The site considered here on CGI121, an EKC/KEOPS complex subunit from Candida glabrata, poses a problem of mixed chemistry. A binder has to cover aromatic and aliphatic side chains while accommodating the amides, hydroxyls and carboxylates among them, which are costly to bury without a partner.

The target sequence is: MNFKIPQFPDFEISITAFENVTNSESIRSKVATLPYAFLDARMIYSQEQLYAALYRVLVEQNYNKLRTKTIHSEIMLCLSPTSNIGDAFKKFGIKEDSSTVICLHIKDRSDEPELPSLSSIVEGQEISLSKEFINQHRDIGMVGHVYKINGEMIENSTEDQVSSMIVNMIQLRGL

The starting design, a 76-residue minibinder, is: MSKIEKLLKKRVKLMEEFLKIESDVDSPSLKEMKKLIKKAKKMLKIPGGYSDKEYQKVFDKGSDAFRDFFKEFFEQ

Predicted complex (target, then binder):
């Protein structure tokens, strides 16, 4: 999936999903040198959550306010309900045991570095990101724990309401 | 000021900054944000002038407007 945000015309975002990933430990060991972000799909509750974090990354980039080394590592911080960088990487980034992964690349059209092939990095089945993929692989318990949304609240809320709670926390962090 | 009043004040500030970035975008969710800013500012002129339920209702509509904006953008 590739798309542009009209307000940030120098950037193009690509999102690729993988199932049955067998080499997450290897990817995790070298991710800091790659022009990608690798997210554990268990932590993505909705497309709106992911999109809100990506939007915030581009806002922070546009104002030269990145807190992490790269625009890709910033995605994990922007997903996080807290400002702790290490905790954000631990909670949202690829884990040694991740079998389902979301890979993101933010292309700066003014700077076109060589992009290593995902097929050379990821041992797994590439698929398109979809609402069905997200719903199938999310871990509602993990998401609730990290965002501090208790299980009773999730059970008594619609999917859209829970998504709104998460988007709200991504938007209000740091205010 | 109550906790929800303080949160609503922060929400208004956030919506205003968001609309500066999106000033040239015509969307239903951005139109709703403009309406909510006007309503919330009127409510906030009188500290404690409304019930917590009334402040919460406007705050929740703001949360929905942000979610709807990202959904609109994603589904184009």

Every structure is computed, and every verdict on binding comes from a predicted interface rather than a measurement. The binder meets the target mainly through helices 1 and 3. Each round mutates the incumbent, the best design so far, which is replaced only by a variant that outranks it. Target residues are labelled as such; all others belong to the binder.

In round 1, with Phe74Asp, the binder is expected to bind much as before. On helix 3, Phe74 lies against target Met1, Phe3, Gln47 and Tyr51. Aspartate hydrogen-bonds to target Gln47 and Tyr51 but brings its charge near target Glu48, so gains and losses may cancel.

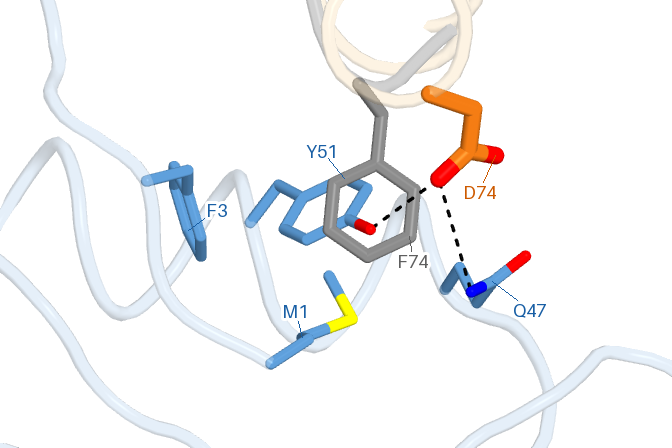
Phe74Asp, with the old side chain in gray, the new one in orange, and target Met1, Phe3, Gln47 and Tyr51 in blue. Dashes in these pictures mark polar contacts in a single prediction; the text goes by what most predictions agree on, which may be fewer bonds.

Once Glu22Asn is introduced in round 2, the predicted interaction strengthens. This helix 1 position keeps its hydrogen bonds to target Gln7 and Tyr55, although it stops packing against the tyrosine. A neutral amide may supply those bonds at a lower desolvation cost than a carboxylate. Asn22 is carried forward.

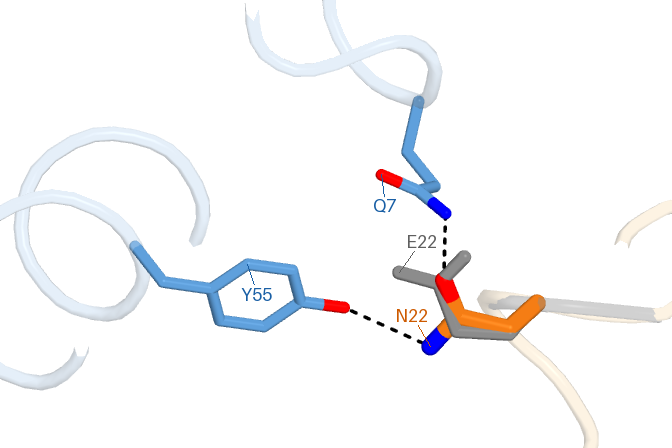
Glu22Asn with target Gln7 and Tyr55.

According to the prediction, the Arg11Tyr variant of round 3 binds worse than the incumbent. On helix 1, tyrosine retains arginine's hydrogen bond to target Asn168 and adds packing against target Asn168 and Leu172. However, Arg67 loses target Ser163 and Phe70 loses target Gln171, suggesting that the rigid ring disturbs the seating of helix 3.

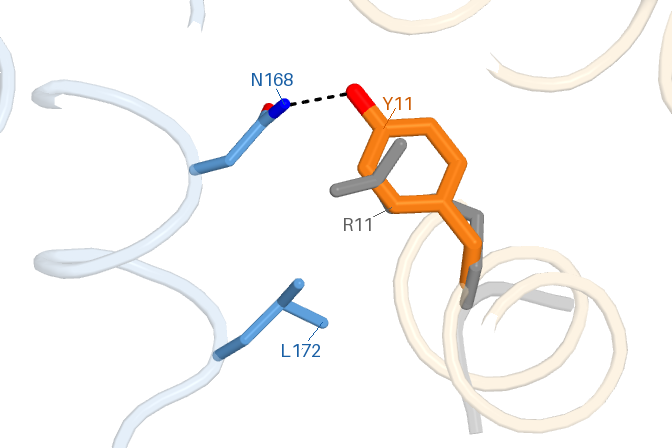
Arg11Tyr with target Asn168 and Leu172.

Round 4 introduces Phe74Gln, and the predicted outcome for binding is essentially no change. Glutamine rests against target Gln47 and Tyr51, as the ring does in this incumbent, and hydrogen-bonds to target Glu48. In this arrangement a polar side chain appears to suffice.

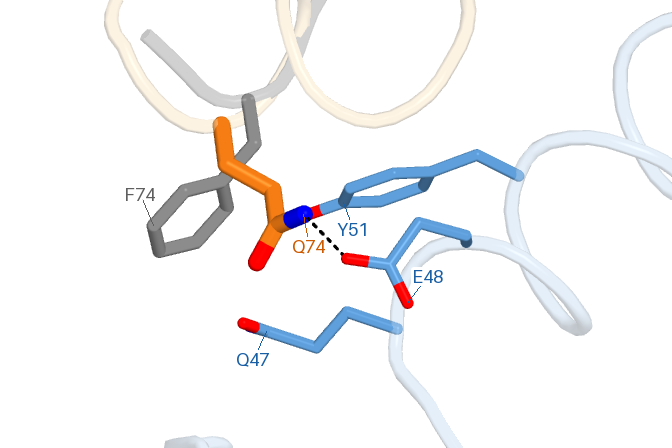
Phe74Gln with target Gln47, Glu48 and Tyr51.

In round 5, Phe59His is computed to be affinity-neutral. Phe59, on helix 3, leans on target Asn168 and Leu172, whereas histidine only grazes them. The packing may be worth little, or a new hydrogen bond from Arg11 to target Gln171 may compensate.

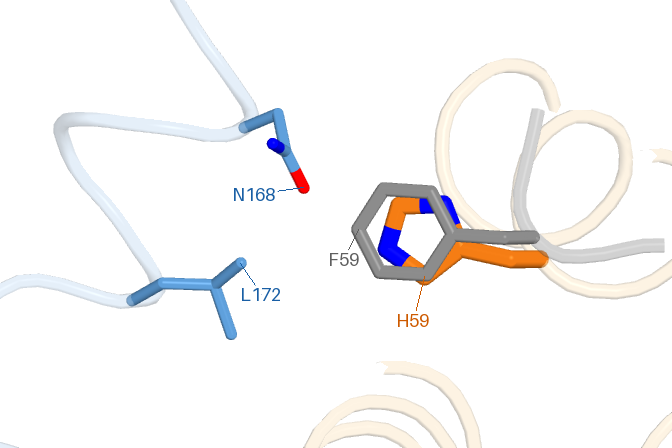
Phe59His with target Asn168 and Leu172.

With Ile21Tyr in round 6, the modelled association seems to hold. Ile21, on helix 1, makes only glancing contacts, while tyrosine packs against and hydrogen-bonds to target Tyr63. Losses elsewhere, including the bond from Asn22 to target Tyr55, plausibly offset this.

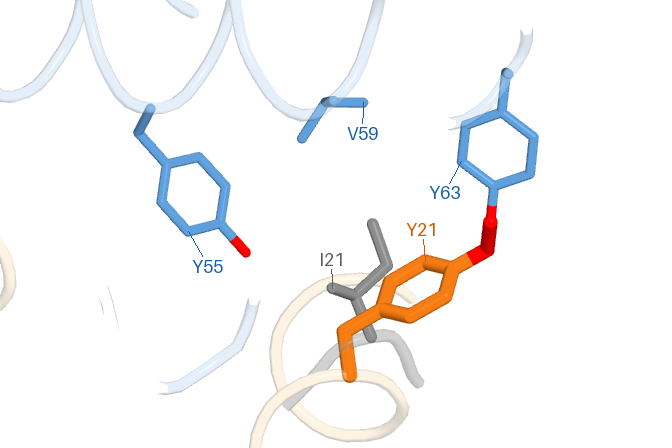
Ile21Tyr with target Tyr55, Val59 and Tyr63.

With Arg11Gln + Ser63Gly in round 7, the binder is expected to bind far more avidly. Gln11 preserves the hydrogen bond to target Asn168. On helix 3, Gly63 gives up serine's bond and packing with that same residue and only skims target Ser164 and Asn168. Less crowding around the asparagine could explain the gain, but neither mutation is tested alone. Both are carried forward.

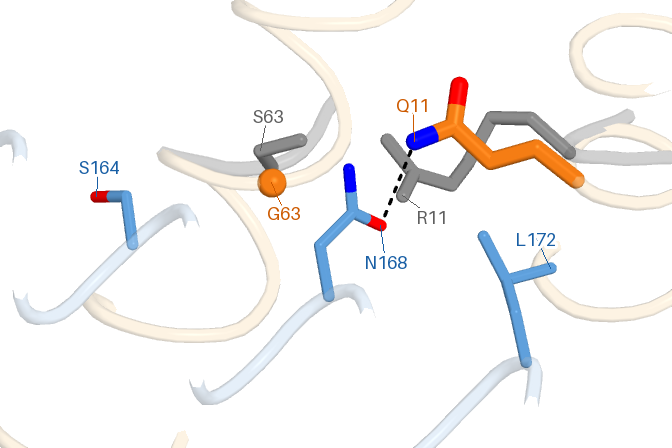
Arg11Gln + Ser63Gly with target Ser164, Asn168 and Leu172.

Once Phe59Arg is introduced in round 8, the predicted interaction weakens. Packing against target Asn168 and Leu172 gives way to a hydrogen bond with target Tyr63, and the binder docks differently. Since histidine is tolerated, arginine's length and charge are likelier causes than the loss of phenylalanine.

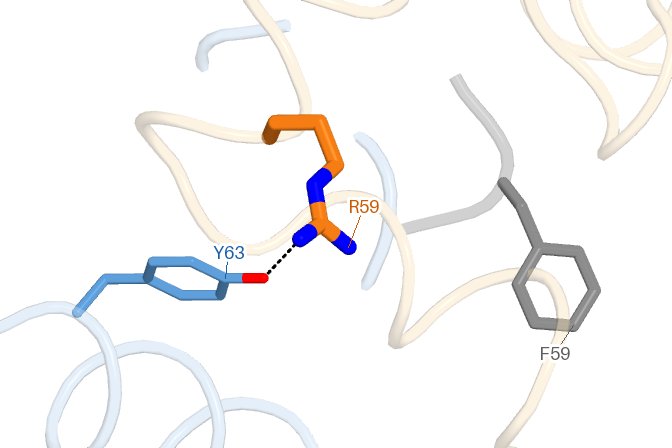
Phe59Arg with target Tyr63, the old binder superposed on the new pose.

The Arg67Ser + Phe73Lys variant of round 9 is predicted to bind worse than the incumbent. On helix 3, Arg67 lies along target Glu48, Asp160, Ser163 and Ser164, hydrogen-bonding to the target's Asp160 backbone and Ser164; serine finds no lasting partner. Farther along, Phe73 covers target Phe3 through Pro6 and Tyr51, of which lysine keeps only Phe3. The binder shifts to another pose, and either loss could be responsible.

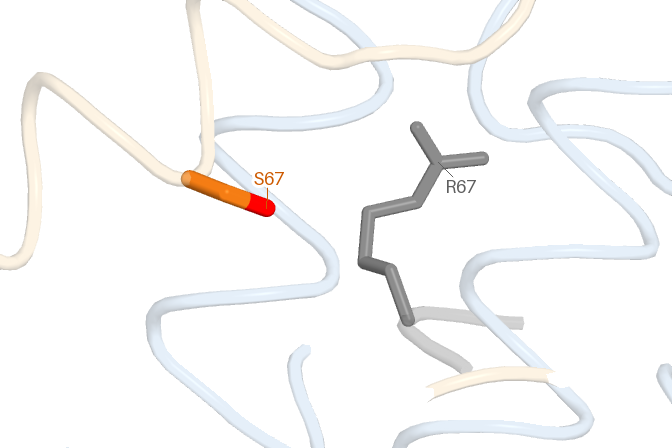
Arg67Ser, the old binder superposed on the new pose, with no target residue near enough to draw.

Round 10 makes the mutation Lys71Thr, leaving predicted binding about the same. Lysine on helix 3 rests against target Glu48, and threonine hydrogen-bonds to it instead, apparently an even exchange.

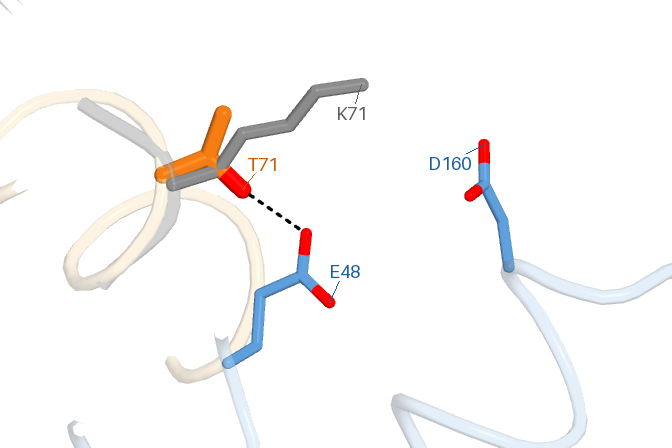
Lys71Thr with target Glu48 and Asp160.

In round 11, Asn22His is computed to be affinity-enhancing. Histidine gives up asparagine's contacts with target Gln7, keeps the hydrogen bond to target Tyr55 and adds packing against it. Phe73 also gains target Phe8 and Tyr55. An imidazole may suit the tyrosine by offering a polar partner and a flat face together. His22 is carried forward.

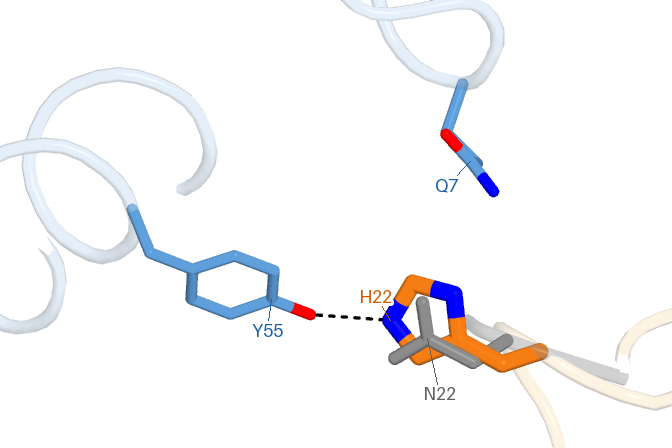
Asn22His with target Gln7 and Tyr55.

With Arg67Tyr in round 12, the modelled association seems to deteriorate sharply. Tyrosine packs broadly, on target Glu48, Asp160, Ser163, Ser164 and Val167, and hydrogen-bonds to the aspartate. Yet arginine's bonds to the target's Asp160 backbone and Ser164 are gone, as is its positive charge. Wider contact is probably a poor substitute for a flexible cation in this acidic region.

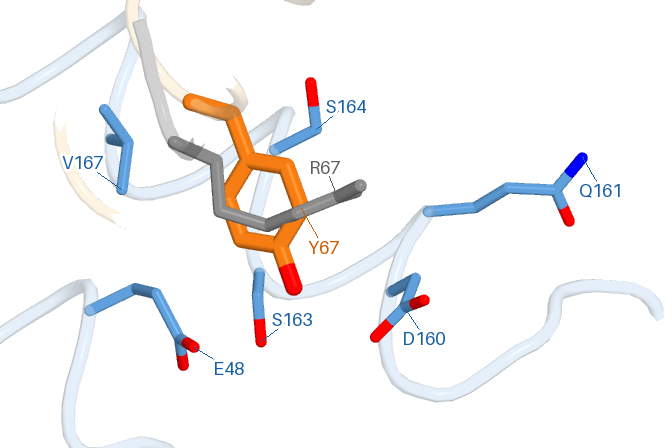
Arg67Tyr with target Glu48, Asp160, Gln161, Ser163, Ser164 and Val167.

With Phe74Trp in round 13, the binder is expected to bind less avidly. By now Phe74 sits among target Phe3, Ile5, Tyr51, Leu54 and Tyr55, a more hydrophobic setting than in the early rounds. Tryptophan lies instead against target Met1, Gln47 and Tyr51, perhaps because the indole is too large for that recess.

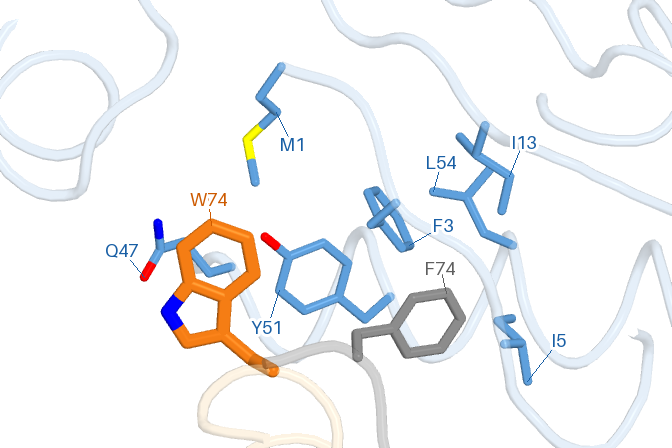
Phe74Trp with target Met1, Phe3, Ile5, Ile13, Gln47, Tyr51 and Leu54.

Once Phe18Ile + Phe66Leu is introduced in round 14, the predicted interaction strengthens. Ile18, on helix 1, meets target Tyr55 as phenylalanine does, and position 66, on helix 3, remains at the fringe of target Val167 and Asn168. Meanwhile Arg67 gains a salt bridge to target Asp160. The smaller side chains may let the helices settle better, although their separate contributions are unknown. Both are carried forward.

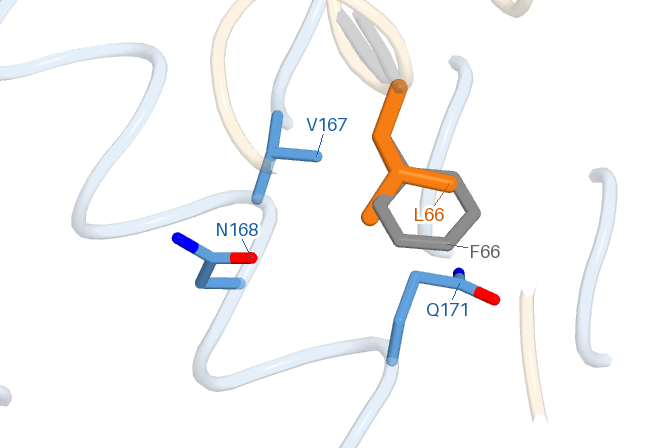
Phe66Leu with target Val167, Asn168 and Gln171.

According to the prediction, the Glu75Ser variant of round 15 binds about as well as the incumbent. Glu75, in the loop after helix 3, touches and hydrogen-bonds to target Tyr51, while serine makes no persistent contact. That peripheral interaction therefore appears dispensable.

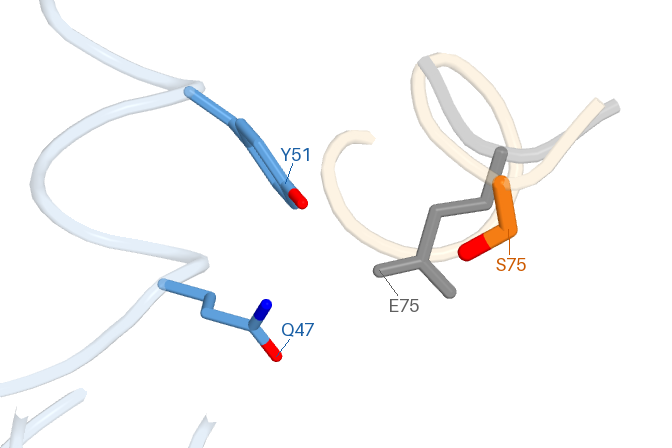
Glu75Ser with target Gln47 and Tyr51.

Round 16 introduces Phe73Leu, and the predicted outcome is a slight improvement. Leucine keeps target Ile5 and Tyr55 but releases target Gln7 and Phe8. Ile21 now packs against that glutamine and His22 hydrogen-bonds to it, so the smaller residue may make room for helix 1. Leu73 is carried forward.

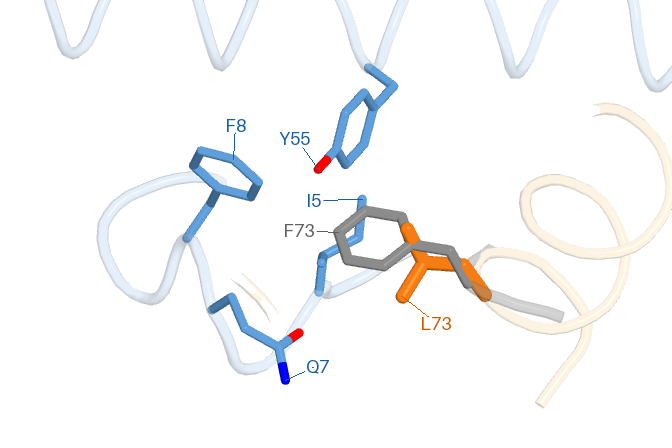
Phe73Leu with target Ile5, Gln7, Phe8 and Tyr55.

In round 17, Lys10Phe + Phe59Asn is computed to be affinity-neutral. On helix 1, lysine's packing against target Leu175 is lost, and the new ring merely brushes target Leu172. Asn59 trades packing against target Asn168 and Leu172 for a hydrogen bond to the former, again suggesting that phenylalanine is optional there.

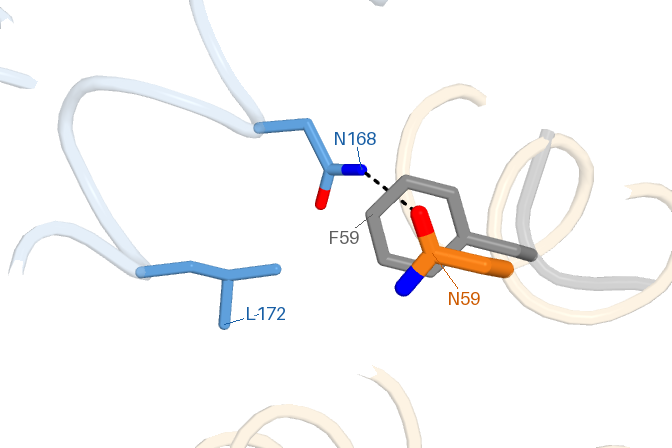
Phe59Asn with target Asn168 and Leu172.

With Gln11Ser + Phe74Tyr in round 18, the modelled association seems to hold. Ser11 loses the bond to target Asn168 and scarcely reaches target Leu172. Tyr74 leaves target Phe3, Ile5, Ile13 and Leu54 to lie against target Gln47, Glu48 and Tyr51, hydrogen-bonding to the glutamate. The new contacts may balance the losses, but the two mutations cannot be separated.

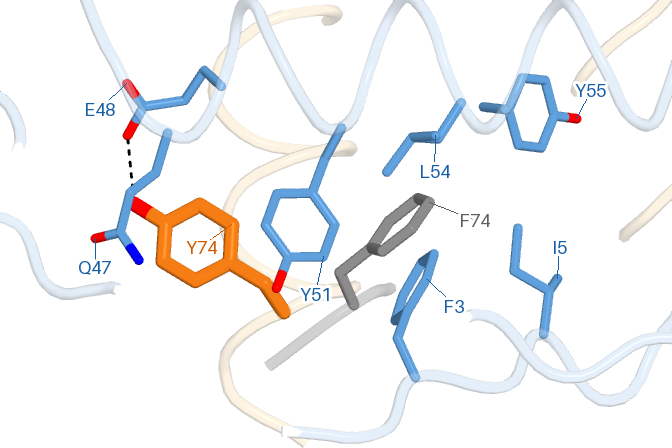
Phe74Tyr with target Phe3, Ile5, Gln47, Glu48, Tyr51, Leu54 and Tyr55.

With Glu17Leu + Gly63Asn in round 19, the binder is expected to bind less avidly. On helix 1, Leu17 forfeits glutamate's hydrogen bond to target Tyr63 for marginal contact. Asn63 presses on target Ser164 and Asn168, where glycine leaves space, and the Gln11 bond to target Asn168 and the Arg67 salt bridge to target Asp160 disappear. Crowding at position 63 would agree with round 7, although Leu17 may contribute.

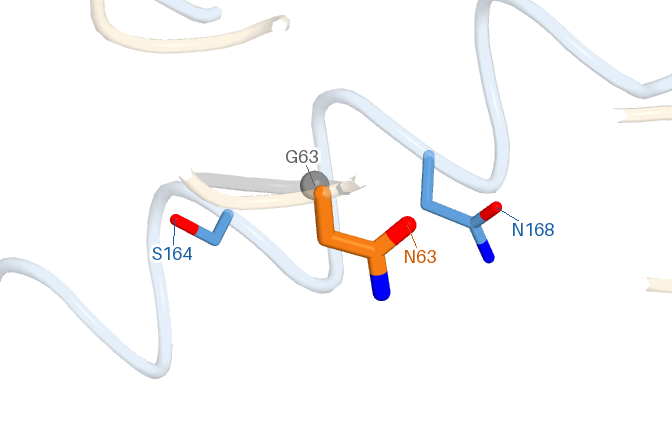
Gly63Asn with target Ser164 and Asn168.

The best design overall is the incumbent from round 16, carrying Arg11Gln + Phe18Ile + Glu22His + Ser63Gly + Phe66Leu + Phe73Leu. Its interface is modelled with confidence, and it is predicted to bind far better than the start.

Its sequence is: MSKIEKLLKKQVKLMEEILKIHSDVDSPSLKEMKKLIKKAKKMLKIPGGYSDKEYQKVFDKGGDALRDFFKELFEQ

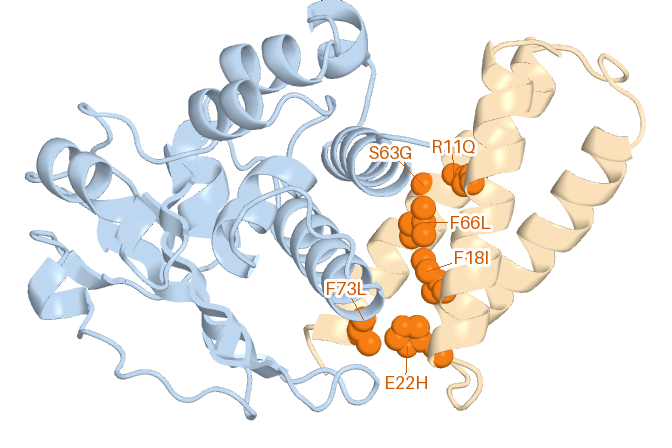
The final complex, with the target in pale blue, the binder in pale orange and the side chains that differ from the start as orange spheres.

For this target, the predictions favor a hydrophobic face on helix 3 over target Tyr51 and Tyr55. Phe69 and Phe70 contribute to it but are never varied, and Leu73 has a slight edge over phenylalanine. Phe74 reaches target Phe3, Ile5, Ile13 and Leu54, though polar alternatives are tolerated where tried. Beside this face, the predictions favor arginine at 67, facing target Glu48, Asp160 and Ser164, and a neutral hydrogen-bonding residue at 22, preferably histidine, for target Gln7 and Tyr55. They also favor reduced bulk, in the pairs Gln11 with Gly63 and Ile18 with Leu66. Positions 21, 59, 71 and 75 allow some latitude. They disfavor tyrosine at 11 and especially at 67, tryptophan at 74 and arginine at 59, along with the pairs Ser67 with Lys73 and Leu17 with Asn63.